Biochemist: How does the starting antibody Fv sit on its target, a HicA family toxin from a type II toxin-antitoxin system?

Target: MPYKVKVIEKVLTSLGFEKTKKKCAHARWRHPDGRGTTVPNHGCNEIGTGLFRKILKDIYITEDDFHNLI

Starting design: VH: EVQLVQSGAEVKKPGSSVKVSCKASGGTFSRYYISWVRQAPGQGLEWMGGIIPIRGMTNYAQKFQGRVTITADESTSTAYMELSSLRSEDTAVYYCARIPLYDTYIDIWGQGTLVTVSS VL: NFMLTQPHSVSESPGKTVTISCTRSSGRFNAHSVYWYQQRPGSAPTTVIYRADKRPSGVPDRFSGSIDSSSNSASLTISGLKTEDEADYYCQSADDSLSAYVFGGGTKLTVL

Co-folded model of the target and the binder:
């Protein structure tokens, strides 16, 4: 399912991730437990299914977990 | 009910190592961060490090880097913390705790393991 | 890195309200990584507040938490104090950029 960048960022923030590095198109998000992922900046309104699945894989949660966090 | 059951108390000599186990009873720890926290007698809590067992991903407090090794065995739902080159100031109760990766707080603490380092 | 400073001890009478402070030495609190733990003598800690102001299931609503950005401090407030609240209380915060967790020094609460 496509999600807006804002929704992804809200979930990451609620889980305790913080944005640590920002590049032109993407920002690095880190968690104190060692997890990290890369999320497009607000220039992308929606994240494609492939990138969404990669973000979930990077942070070791399921799509159902993600839906419960919204 | 899930419980974190830790190995029993140990008495160790300076310079030796100790390995404390933490087993999830009644559940697994897939999709959890397993944190290790110690408390010296009369002292506060001190974070040592932790592991996400699925990938064996670890992080360590700077103070313990090089002396602590945290591992996990997913098949037995058991995490291990090994502290080497023990000193008398390592005498403490060692706790494991788990944090769901899909949540934001420790939901279960282990009962603690007393490690006494004395000559 | 940073330090979390708590008062060494606080005391108050049953039925009253106490506030325990936790001041961060540098950097701002991330509200989603602020925690409070209760530890009764001889027992493992338990979580009483997470994400600065949320309670786990089973924690009474007389426990509350807050952050004051102007003083860069977090607070645990316990109203309607009961003798069973006598315990040590620890705050915890994280520095995501360095992947580190830090505990405060702890506060002994005495209920007189």
């Amino acid at each position: 399912m496509p999600y807006k960048v804002k929704v992804i960022e809200k979930v990451l923030t609620s889980l305790g991730f913080e944005k640590t590095k920002k590049k032109c198109a993407h920002a690095r998000w880190r968690h104190p437990d060692g997890r990290g992922t890369t999320v497009p900046n607000h220039g992308c309104n929606e994240i494609g299914t492939g990138l969404f699945r990669k973000i979930l894989k990077d942070i070791y949660i399921t799509e159902d977990d993600f839906h419960n966090l919204i | 009910e899930v419980q974190l059951v830790q190995s029993g108390a140990e008495v160790k000599k300076p310079g030796s190592s100790v390995k404390v186990s933490c087993k999830a009873s009644g559940g697994t720890f897939s999709r959890y961060y397993i944190s290790w926290v110690r408390q010296a007698p009369g002292q506060g809590l001190e974070w040592m490090g932790g592991i996400i067992p699925i990938r064996g991903m670890t992080n360590y407090a700077q103070k313990f880097q090089g002396r602590v090794t945290i591992t996990a065995d997913e098949s037995t739902s058991t995490a291990y913390m090994e502290l080497s080159s023990l000193r008398s100031e390592d005498t403490a109760v060692y706790y494991c705790a788990r944090i769901p990766l899909y949540d934001t707080y420790i939901d279960i603490w282990g009962q603690g393991t007393l490690v006494t380092v004395s000559s | 890195n940073f330090m979390l400073t708590q008062p060494h001890s606080v005391s108050e009478s049953p039925g009253k309200t106490v506030t325990i402070s936790c001041t961060r030495s540098s950097g701002r609190f991330n509200a989603h990584s602020v925690y409070w733990y209760q530890q009764r003598p001889g027992s493992a800690p338990t979580t009483v507040i997470y994400r600065a102001d949320k309670r786990p299931s089973g924690v009474p609503d007389r426990f509350s938490g807050s952050i004051d950005s102007s003083s860069n401090s977090a607070s645990l407030t316990i109203s309607g104090l009961k003798t069973e609240d006598e315990a040590d209380y620890y705050c915890q915060s994280a520095d995501d950029s360095l992947s580190a967790y830090v505990f405060g020094g702890g506060t002994k609460l005495t209920v007189l």

Structural biologist: These structures and effects on binding are a prediction model's presumably sensible guesses, not measurements. Numbering runs sequentially along each chain.

The VH loops cover target Asp33 to Arg35 and Tyr60, while VH Arg31 forms a salt bridge with target Asp65. VL meets the target helix at Thr13 and Ser14, strand residue Glu18 and loop residue Pro32. Each variant is compared with the template, the best design so far.

Biochemist: What does VL D96Y do?

Structural biologist: Asp96, in CDR-L3, touches target Glu18 and Pro32 and hydrogen-bonds to the Glu18 backbone, with the two acids close together. The substitution is expected to help, and this variant becomes the template. Tyrosine hydrogen-bonds to the backbone of target Gly16 and spreads over Gly16 to Glu18 and Arg30 to Pro32, although VL Asn30 stops packing against Glu18. Relief of charge repulsion is a likely reason, and the broader contact may contribute.

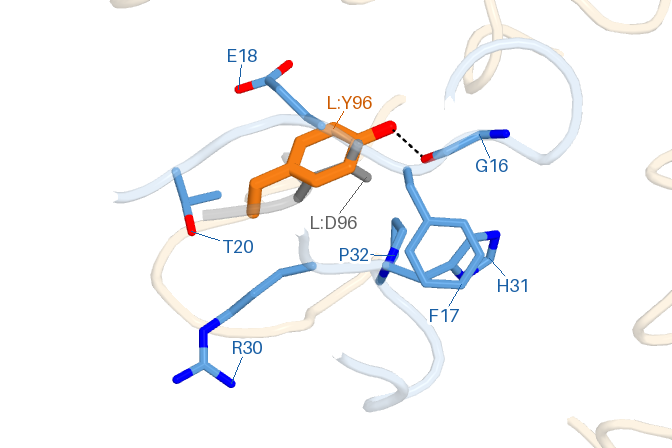
VL D96Y near target Gly16 to Glu18 and Arg30 to Pro32, with the old side chain gray, the new one orange and target residues blue. These views use one predicted model apiece and draw its polar contacts as dashes; the discussion ignores those that don't recur across predictions.

Biochemist: And VL H32Y?

Structural biologist: His32, in CDR-L1, rests against target Thr13 and Ser14. Tyrosine comes out about level, so the template stays. It touches the same helix residues, apparently gaining nothing from its larger ring.

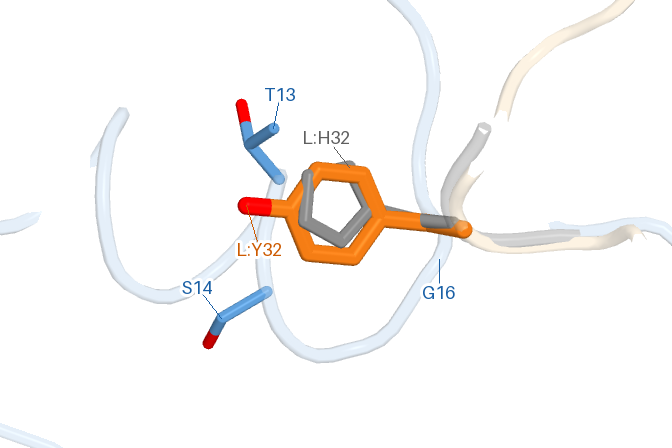
VL H32Y beside target Thr13, Ser14 and Gly16.

Biochemist: What about VH R55K?

Structural biologist: Arg55, in CDR-H2, lies against target Tyr60, near the similarly charged Lys57. No real change is expected, and arginine is kept. Lysine retains the Tyr60 contact without the close approach to Lys57, which suggests that this repulsion costs little.

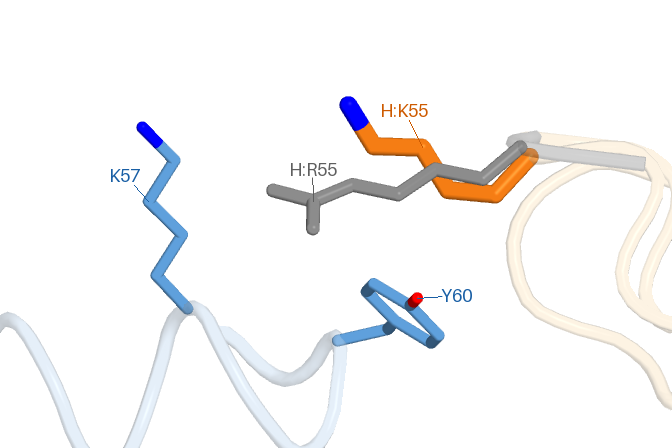
VH R55K with target Lys57 and Tyr60.

Biochemist: How does VL L98N fare?

Structural biologist: Leu98 is in CDR-L3 but has no consistent contact with the target. The variant roughly ties with the template and is set aside. Asparagine finds no steady partner either, probably explaining why polarity matters little here.

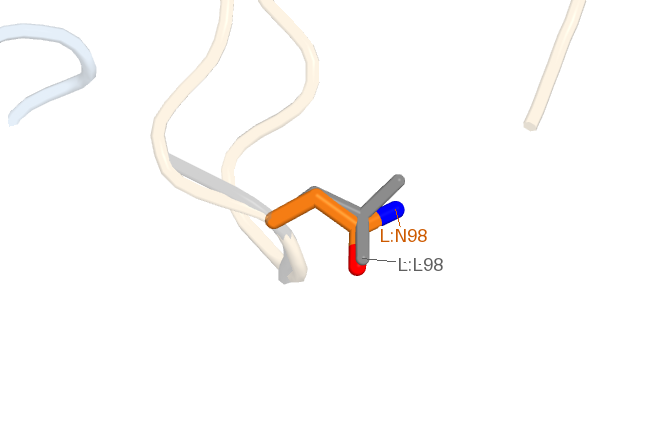
VL L98N, with no target residue near enough to show.

Biochemist: What happens with VH L101E?

Structural biologist: Leu101, in CDR-H3, nestles against target Arg35 and Tyr60, and its backbone hydrogen-bonds to Arg35. Glutamate is far inferior by the score, so leucine stays. Those contacts vanish, and the new carboxylate sits near target Asp65. Elsewhere, VH Thr104 loses target Leu15 and VL Tyr96 loses Arg30, while VH Tyr102 gains target Leu69 and VL Ser99 bonds to the His31 backbone.

One might expect an acid to pair with Arg35, but no such salt bridge appears. It seems instead to trade nonpolar packing for repulsion.

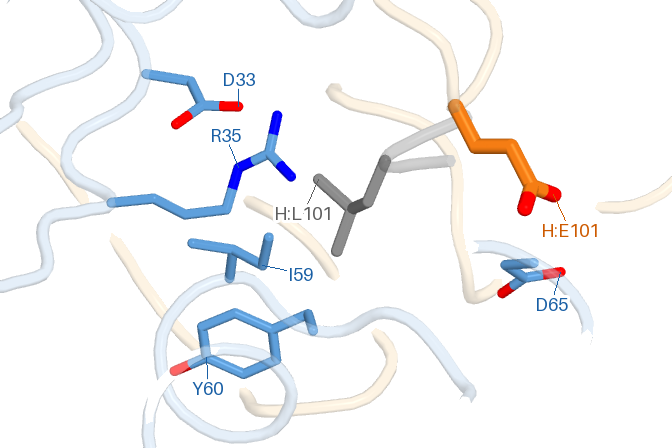
VH L101E among target Asp33, Arg35, Ile59, Tyr60 and Asp65.

Biochemist: And VL Y101F?

Structural biologist: This CDR-L3 tyrosine leans on target Pro32. Removing its hydroxyl looks neutral, leaving the template unchanged. Phenylalanine still meets the proline, so the ring probably supplies what matters.

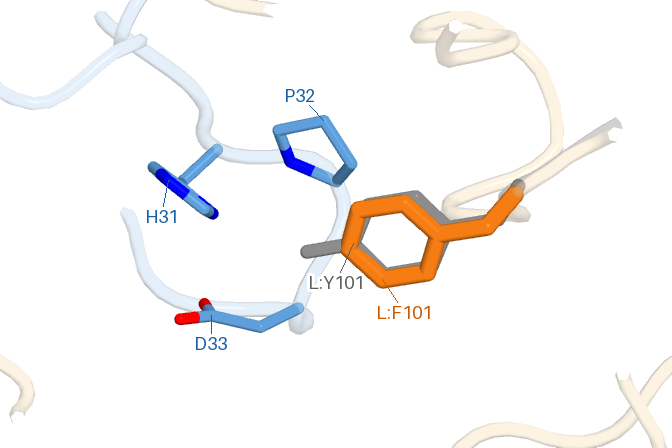
VL Y101F beside target His31, Pro32 and Asp33.

Biochemist: What does VL Y96A do?

Structural biologist: The template's Tyr96 spans target Gly16 to Glu18 and Arg30 to Pro32, with its hydrogen bond to the Gly16 backbone. By the score, alanine is superior, and it is carried forward in the new template. It gives up Gly16 and Phe17 but still touches Glu18, Arg30, His31 and Pro32, and VL Asn30 packs against Glu18 again.

Tyrosine's extra reach therefore looks dispensable. A small, uncharged side chain may avoid the repulsion while letting neighboring residues settle closer.

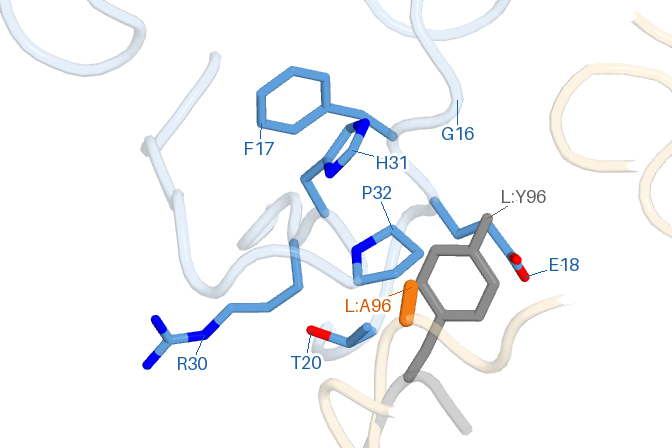
VL Y96A facing target Gly16 to Glu18 and Arg30 to Pro32.

Biochemist: How about VL A96F?

Structural biologist: Ala96 sits against target Glu18 and Arg30 to Pro32. This substitution is expected to hurt, so alanine remains. Phenylalanine touches Phe17, Glu18 and Pro32 but loses Arg30 and His31, while VL Ser99 picks up Pro32. The ring plausibly fits this spot less well than a methyl group, despite being more hydrophobic.

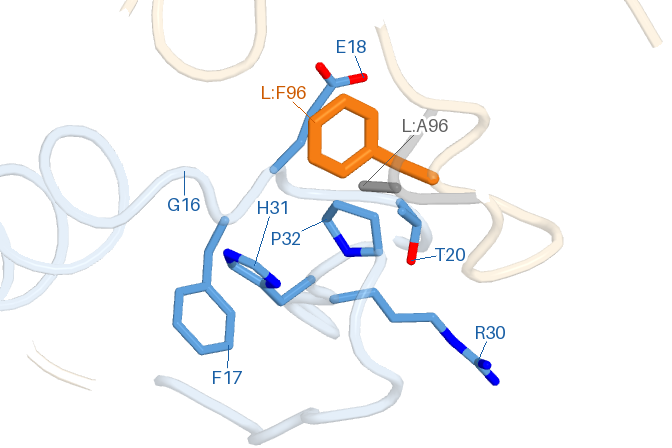
VL A96F with target Gly16 to Glu18 and Arg30 to Pro32.

Biochemist: What comes of VL S99A?

Structural biologist: Ser99, in CDR-L3, only grazes target His31, Pro32 and Gly34. Alanine makes no appreciable difference to the score and is not adopted. It brushes the same residues, suggesting that the serine hydroxyl contributes little.

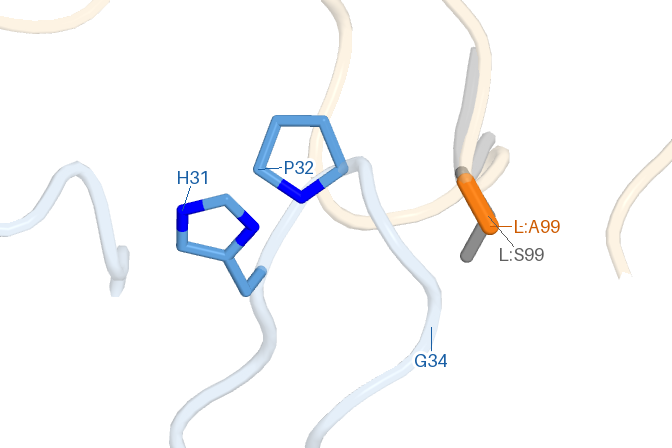
VL S99A near target His31, Pro32 and Gly34.

Biochemist: And VH R55W?

Structural biologist: In this template, Arg55 contacts just target Tyr60. The tryptophan variant is inferior by the score and is dropped. It keeps Tyr60 and adds target Asp58, so the contacts alone do not explain the decline. A bulky, rigid ring may be harder to accommodate than a flexible chain.

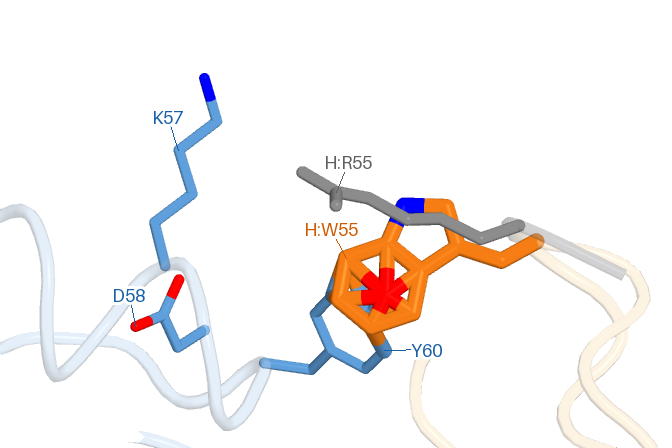
VH R55W beside target Lys57, Asp58 and Tyr60.

Biochemist: What about VH R55Q?

Structural biologist: The starting point is again Arg55 against target Tyr60. Glutamine is expected neither to help nor to hurt, so arginine stays. It preserves the packing and adds a hydrogen bond to Tyr60, which may merely replace one with water. Positive charge seems unnecessary here.

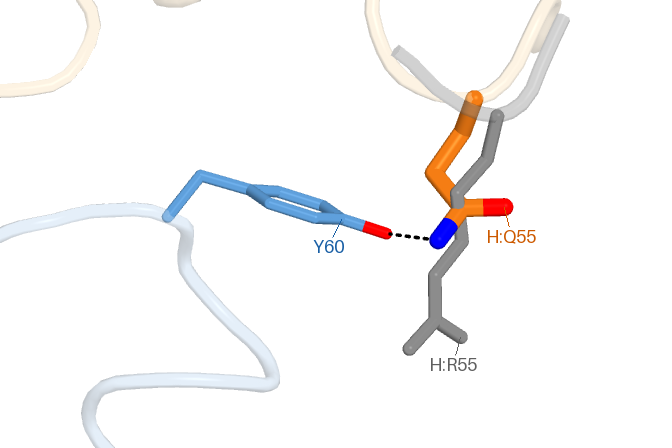
VH R55Q next to target Tyr60.

Biochemist: How does VL S97G compare?

Structural biologist: Ser97, in CDR-L3, makes only glancing contact with target Thr20. The score is about the same, and the template holds. Glycine's contact is equally faint, consistent with a side chain that does little at the interface.

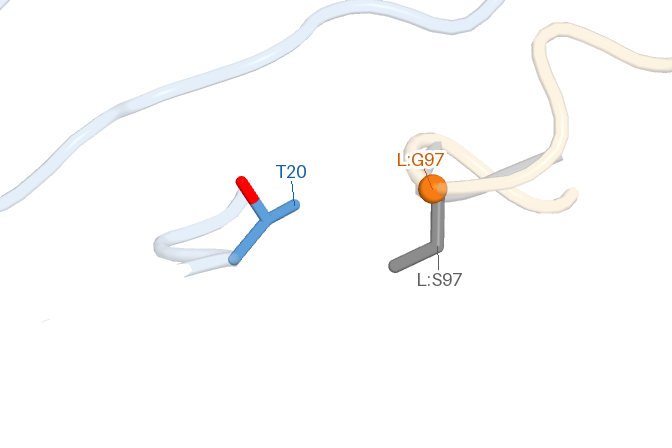
VL S97G near target Thr20.

Biochemist: What happens with VH Y33L?

Structural biologist: Tyr33, in CDR-H1, presses against target Asp33. Leucine is expected to hurt and is not kept. It still touches Asp33, but its surroundings change: VH Ile52 leaves target Tyr60 and gains Asp33, VH Asn59 loses Asp33, and VL Asp95 comes near the like charge of target Glu18. The aromatic ring may help hold the neighboring contacts in place.

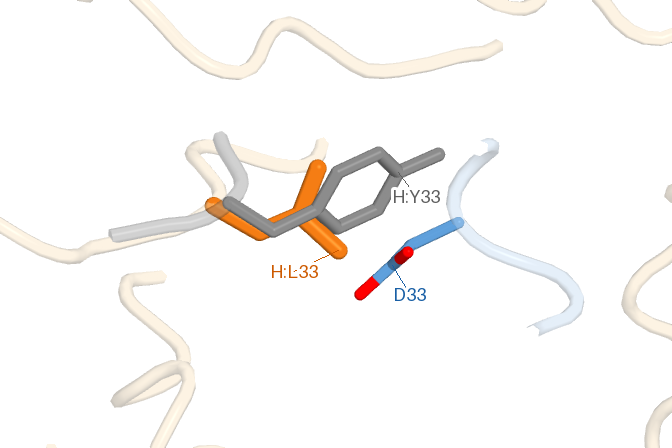
VH Y33L against target Asp33.

Biochemist: And VH R55K on the template carrying VL Ala96?

Structural biologist: Here Arg55 touches target Tyr60 without lying close to Lys57. Lysine again scores about evenly, and arginine is retained. The Tyr60 contact persists, so either flexible chain appears to serve.

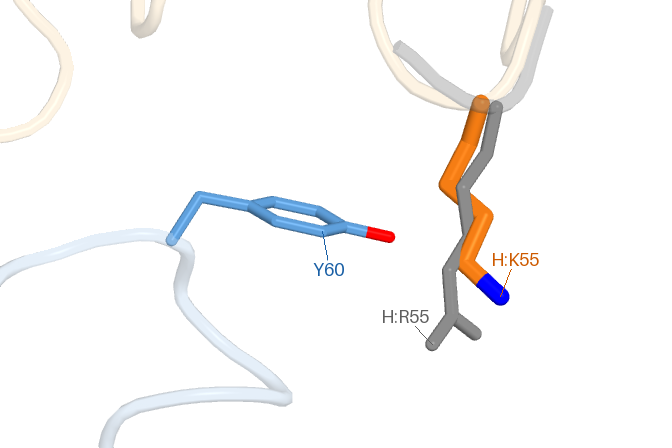
VH R55K beside target Tyr60.

Biochemist: What does VL S99G do?

Structural biologist: Ser99 lightly skims target His31, Pro32 and Gly34. Little effect is expected, and serine stays. Glycine keeps only a faint touch on Pro32, which, together with the alanine variant, suggests that these contacts count for little.

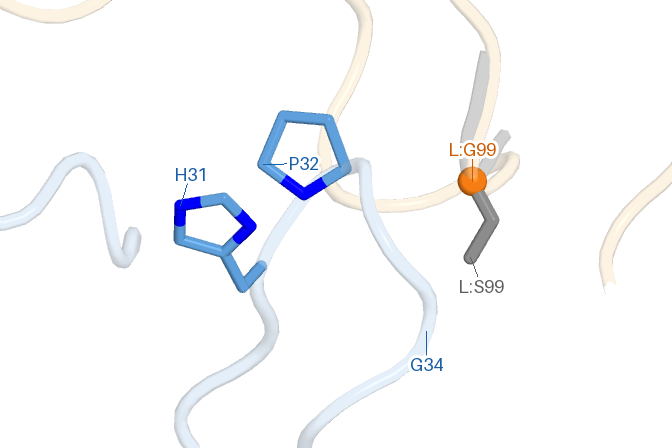
VL S99G with target His31, Pro32 and Gly34.

Biochemist: Which design is best overall?

Structural biologist: It differs from the start only by VL D96A, reached by way of tyrosine. It is far superior to the starting design by the score, though its interface is predicted with only moderate confidence.

Final design: VH: EVQLVQSGAEVKKPGSSVKVSCKASGGTFSRYYISWVRQAPGQGLEWMGGIIPIRGMTNYAQKFQGRVTITADESTSTAYMELSSLRSEDTAVYYCARIPLYDTYIDIWGQGTLVTVSS VL: NFMLTQPHSVSESPGKTVTISCTRSSGRFNAHSVYWYQQRPGSAPTTVIYRADKRPSGVPDRFSGSIDSSSNSASLTISGLKTEDEADYYCQSADASLSAYVFGGGTKLTVL

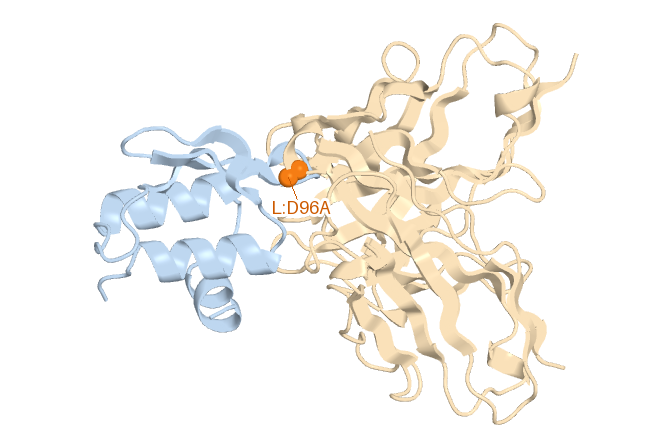
The whole final complex, with the target pale blue, the binder pale orange and the VL D96A side chain as orange spheres.

Biochemist: So what does this target want from a binder?

Structural biologist: The predictions favor a small, uncharged residue at VL 96, facing target Glu18 and Arg30 to Pro32. They prefer leucine to glutamate at VH 101, against target Arg35 and Tyr60, and tyrosine to leucine at VH 33, against target Asp33. Either tyrosine or phenylalanine at VL 101 suits target Pro32. At VH 55, flexible arginine, lysine and glutamine serve about equally beside target Tyr60.

The salt bridge from VH Arg31 to target Asp65 persists, as do hydrogen bonds from VH Asn59 to the target Pro32 backbone and from VL Asn30 to target Glu18, but no variant tests their worth. The substitutions at VL 32 and VL 97 to 99 are tolerated without gain.

The predictions argue against acids at VL 96 and especially VH 101, where they approach the target's own carboxylates. They also discourage large rings at VL 96 and tryptophan at VH 55, even where that bulk reaches more of the target.